User: The target is a Roadblock/LAMTOR2 domain-containing protein from Myxococcia.

Target sequence: MNSTARSPIRVTPLPRPGRRVAERRKQRSKGTGDAIELALSAAAQGSDLDVVLIADDYGMLVASSSTDLDLEMLAAITPIVSRGRAKATIKRNGEHRDLSVKSIKVLGETLHVAALGGQPSTRALGVMRSVTAARRILG

Starting nanobody, numbered sequentially: QWQLVESGGGLVQAGGSLRLSCTASGFGSSILFMGWYRQTAGNEREWVAFILPNGDIIYADSVKGRFTISRDNAKNTVYLQMNSLKPEDTAVYYCAAYDRRRGENSWGQGTPVTVSS

Expert: All structures and outcomes here are computed, with each effect judged by comparing predicted interfaces rather than by measurement.

User: What do D56E and R100K do to the nanobody?

Expert: Together they are predicted to diminish binding sharply. In the starting design, our reference, D56 in CDR2 lies against target I90 and forms a salt bridge with target R92, while R100 in CDR3 touches target E72. Both mutations preserve charge, yet the mutant has no reliable placement, and neither can be blamed individually.

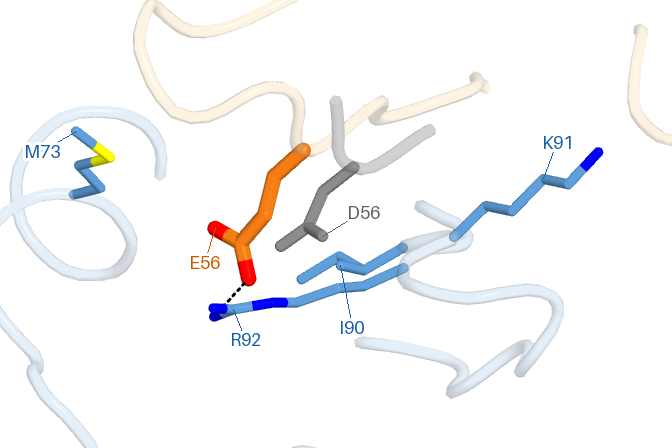
D56E near target M73, I90, K91 and R92, with the old side chain gray, the new one orange and target residues blue. Dashes in these pictures mark polar contacts in a single prediction; the discussion ignores those that don't recur across predictions.

User: What about I58F?

Expert: The modelled interface deteriorates severely. Binder I58 in CDR2 nestles against target I77 and I90. The mutant's pose is uncertain, but a rigid aromatic ring may be too bulky for that hydrophobic spot.

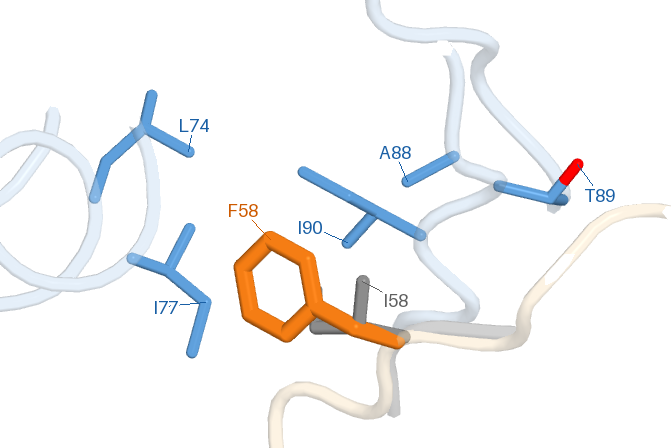
I58F amid target L74, I77, A88, T89 and I90.

User: And N54D?

Expert: It is expected to reduce affinity greatly. Binder N54 in CDR2 only grazes target M73 and R92. An acid near arginine might seem attractive, but no dependable complex emerges, and those light contacts do not explain the loss.

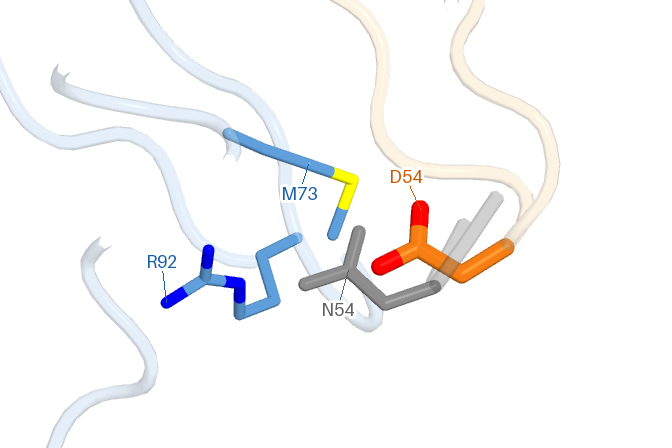
N54D beside target M73 and R92.

User: How does I58M fare with R100S?

Expert: This pair is predicted to diminish binding steeply. Flexible methionine replaces the branched side chain against target I77 and I90, and serine shortens the one reaching target E72. Either could matter, and the mutant cannot be placed with confidence.

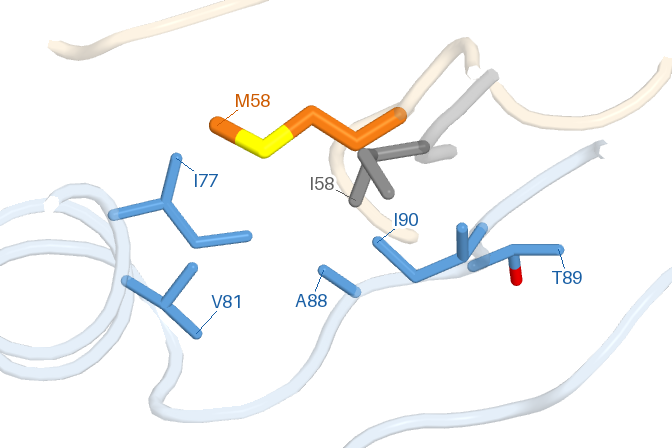
I58M with target I77, V81, A88, T89 and I90.

User: What happens with D56Q and R100Q?

Expert: The modelled interface deteriorates badly, so the starting design remains the reference. The glutamines remove the charges facing target R92 and E72. Lost attraction may contribute, but there is no trustworthy pose, and the two effects cannot be separated.

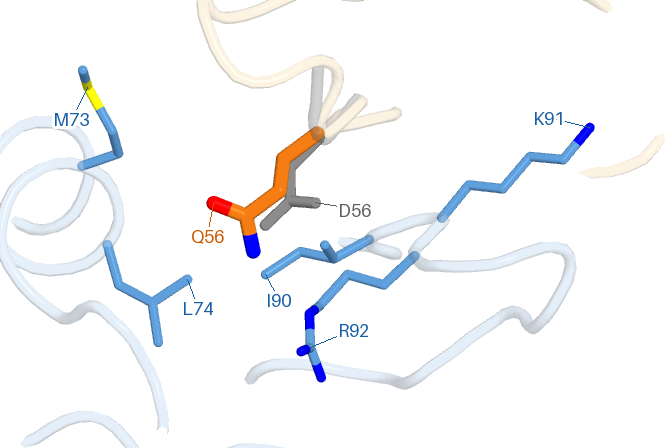
D56Q near target M73, L74, I90, K91 and R92.

User: What does I57E do?

Expert: It is expected to enhance affinity greatly, and this mutant becomes the reference. Binder I57 in CDR2 makes a backbone-to-backbone hydrogen bond with K91 on a target strand. Glutamate keeps that bond and also rests against the lysine. An acidic side chain probably suits this positive neighbour better, although no salt bridge is modelled.

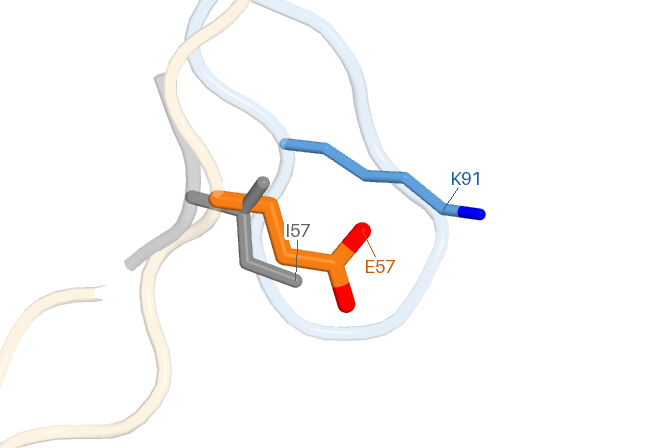
I57E next to target K91.

User: And E57V from there?

Expert: Valine is predicted to diminish binding drastically, so E57 stays. The reference has both a backbone bond and packing with target K91, whereas the mutant has no convincing pose. Valine and isoleucine both favor strands and both fare poorly here, suggesting that complementing the lysine matters more.

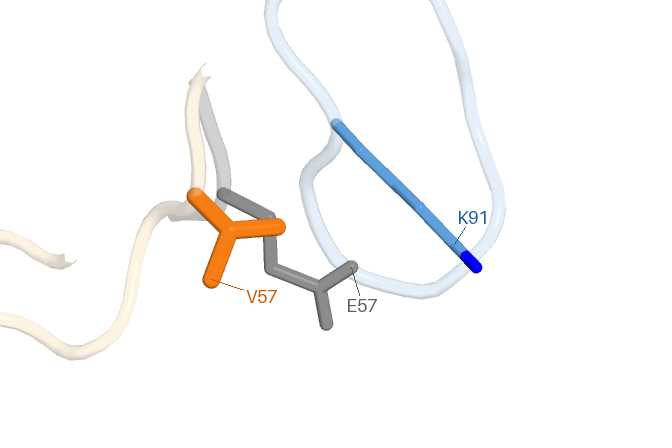
E57V alongside target K91.

User: What does D56E do on its own?

Expert: The modelled interface deteriorates, and the mutation is dropped. Glutamate retains the salt bridge to target R92 but loses contact with target I90. The pose shifts, and binder framework residue E46 gains a salt bridge to target R85, apparently without compensating.

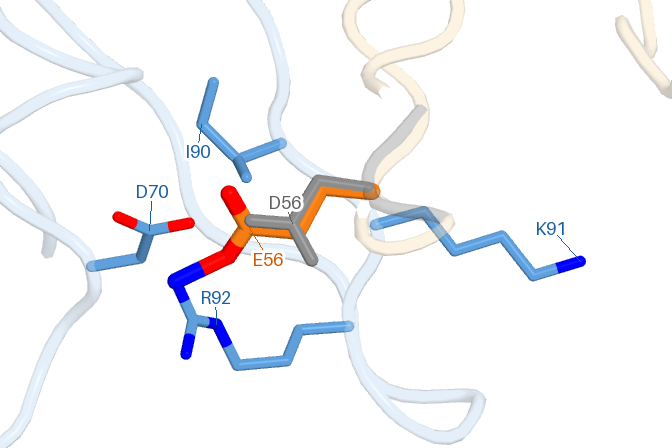
D56E near target D70, I90, K91 and R92, with the old binder laid onto the new pose.

User: How about D56Y?

Expert: Predicted binding is essentially unchanged, and the reference keeps D56. Tyrosine gives up the salt bridge but still touches target I90 and R92 and reaches target L74. As the pose shifts, binder L52 also meets target I77. Added packing may offset the lost charge pair, so the bridge seems replaceable.

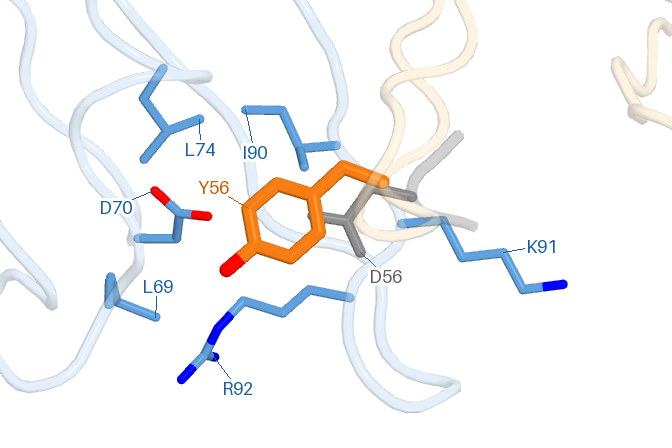
D56Y among target L69, D70, L74, I90, K91 and R92.

User: What comes of I58V with G103R?

Expert: The modelled interface improves, and both mutations enter the reference. The smaller valine preserves contact with target I77 and I90. In CDR3, where G103 has no consistent partner, arginine reaches Y58 in a target loop. Binder Y98 also gains contact with target I80, while binder K64 loses its salt bridge to target D98. The credit belongs to the pair, since neither mutation appears alone.

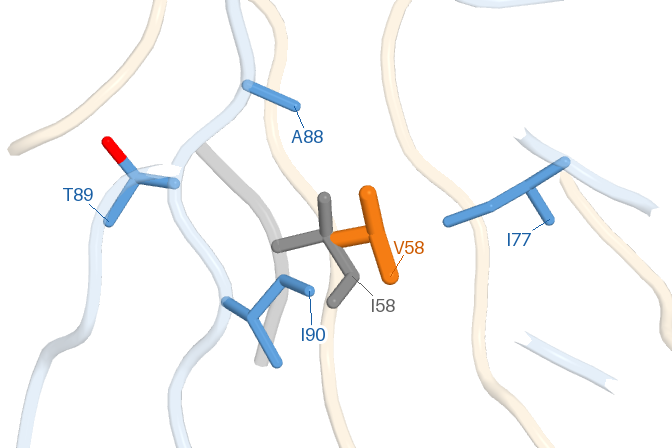
I58V facing target I77, A88, T89 and I90.

User: What does D56E do in this background?

Expert: It is expected to reduce affinity, so D56 remains. Glutamate keeps the packing with target I90 and R92 and the salt bridge, and binder E57 gains contact with target K91. These contacts do not account for the decline, though the longer side chain may cost more to hold still.

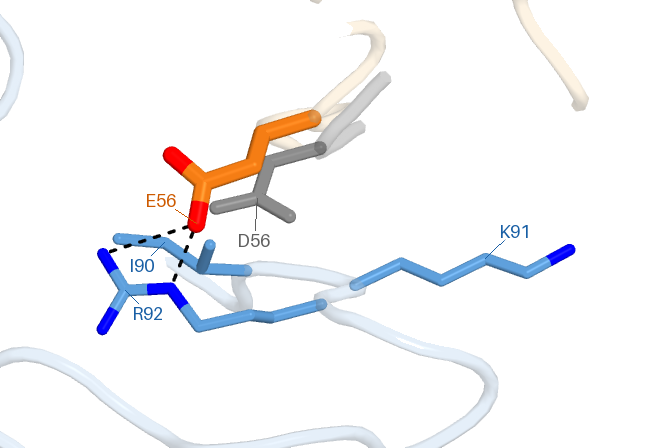
D56E beside target I90, K91 and R92.

User: And S29F?

Expert: This mutation is predicted to boost binding strongly and joins the reference. Neither serine nor phenylalanine at this CDR1 position touches the target consistently. Elsewhere, binder F33 gains target M73, and binder F50 and L52 gain target I77. Binder F33, D56 and Y59 lose contact with target I80, I90 and K91, respectively. The benefit looks indirect, perhaps arising from how CDR1 settles.

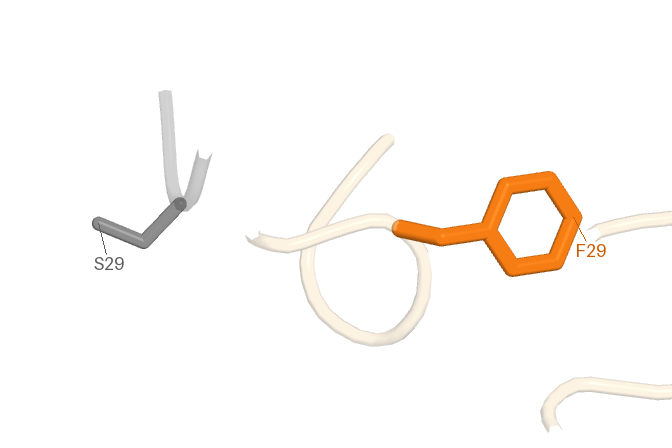
S29F with the old binder laid onto the new pose and no target residue close enough to draw.

User: What is the effect of L52A?

Expert: The modelled interface deteriorates, so leucine stays. Binder L52 in CDR2 spans the target's helical residues M73 and I77, while alanine reaches only M73. Binder R103 also loses its packing and salt bridge with target D57 and its hydrogen bond to target Y58. Leucine's reach probably helps seat the binder on this hydrophobic surface.

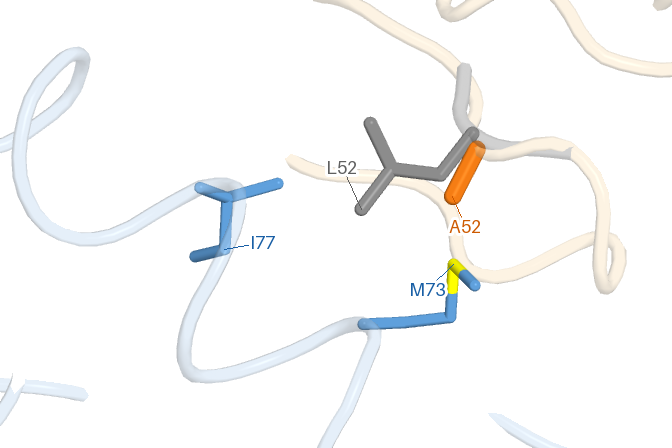
L52A opposite target M73 and I77.

User: What about F33G?

Expert: It is expected to reduce affinity severely and is not kept. Binder F33 in CDR1 covers target M73, A76 and I77, whereas glycine makes no lasting contact. Binder W47 loses its hydrogen bond to the target I80 backbone, and binder N54 and R103 lose packing with target M73 and D57, respectively. A new salt bridge from binder R100 to target E72 apparently cannot replace the ring's hydrophobic coverage.

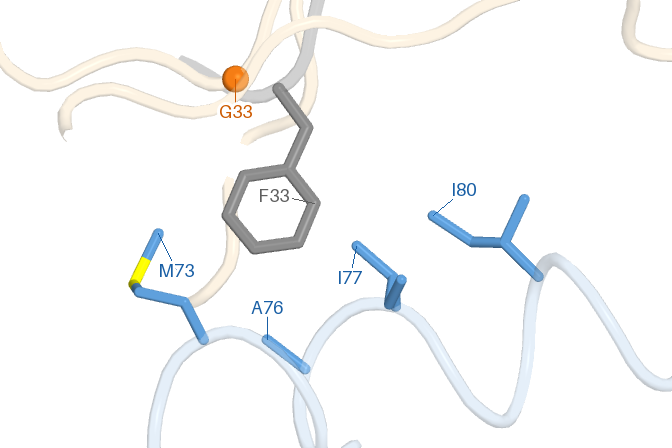
F33G by target M73, A76, I77 and I80.

User: How does Y98W fare?

Expert: Predicted affinity stays about level, and the reference keeps Y98. This CDR3 tyrosine leans on target I80. Tryptophan does too and adds target R83, but binder W47 loses its hydrogen bond to the target I80 backbone. Gain and loss may cancel.

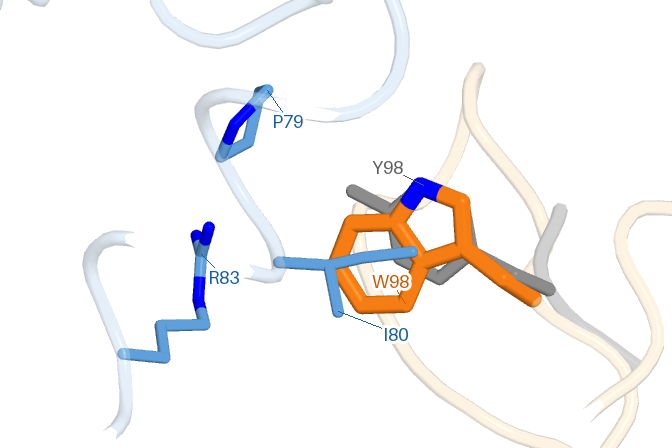
Y98W near target P79, I80 and R83.

User: Which design comes out best, and what does this target want?

Expert: The best carries S29F, I57E, I58V and G103R, which together are predicted to boost binding greatly over the start, with a confidently modelled interface.

Its sequence: QWQLVESGGGLVQAGGSLRLSCTASGFGFSILFMGWYRQTAGNEREWVAFILPNGDEVYADSVKGRFTISRDNAKNTVYLQMNSLKPEDTAVYYCAAYDRRRRENSWGQGTPVTVSS

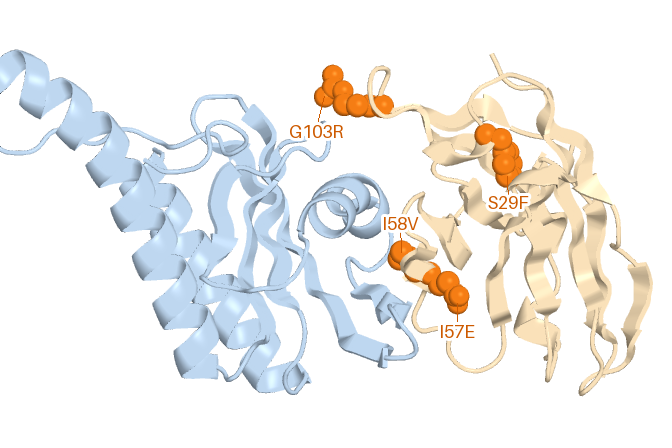
The whole final complex, with the target pale blue, the binder pale orange and side chains that differ from the start as orange spheres.

The predictions favor large hydrophobic side chains at binder F33, W47, F50 and L52, covering the target's helical patch around M73, I77 and I80. Of these, only F33 and L52 are probed by mutation. Along the target strand, they favor backbone hydrogen bonds from binder E57 and Y59 to target K91 and T89, with glutamate beside the lysine, a compact branched residue at binder 58, and aspartate or tyrosine at binder 56. They also favor binder F29, apparently indirectly, and, in combination with V58, binder R103 reaching target D57 and Y58.

In the binder, the predictions argue against trimming F33 or L52, and against aspartate at 54, glutamate at 56, isoleucine or valine at 57, and phenylalanine at 58.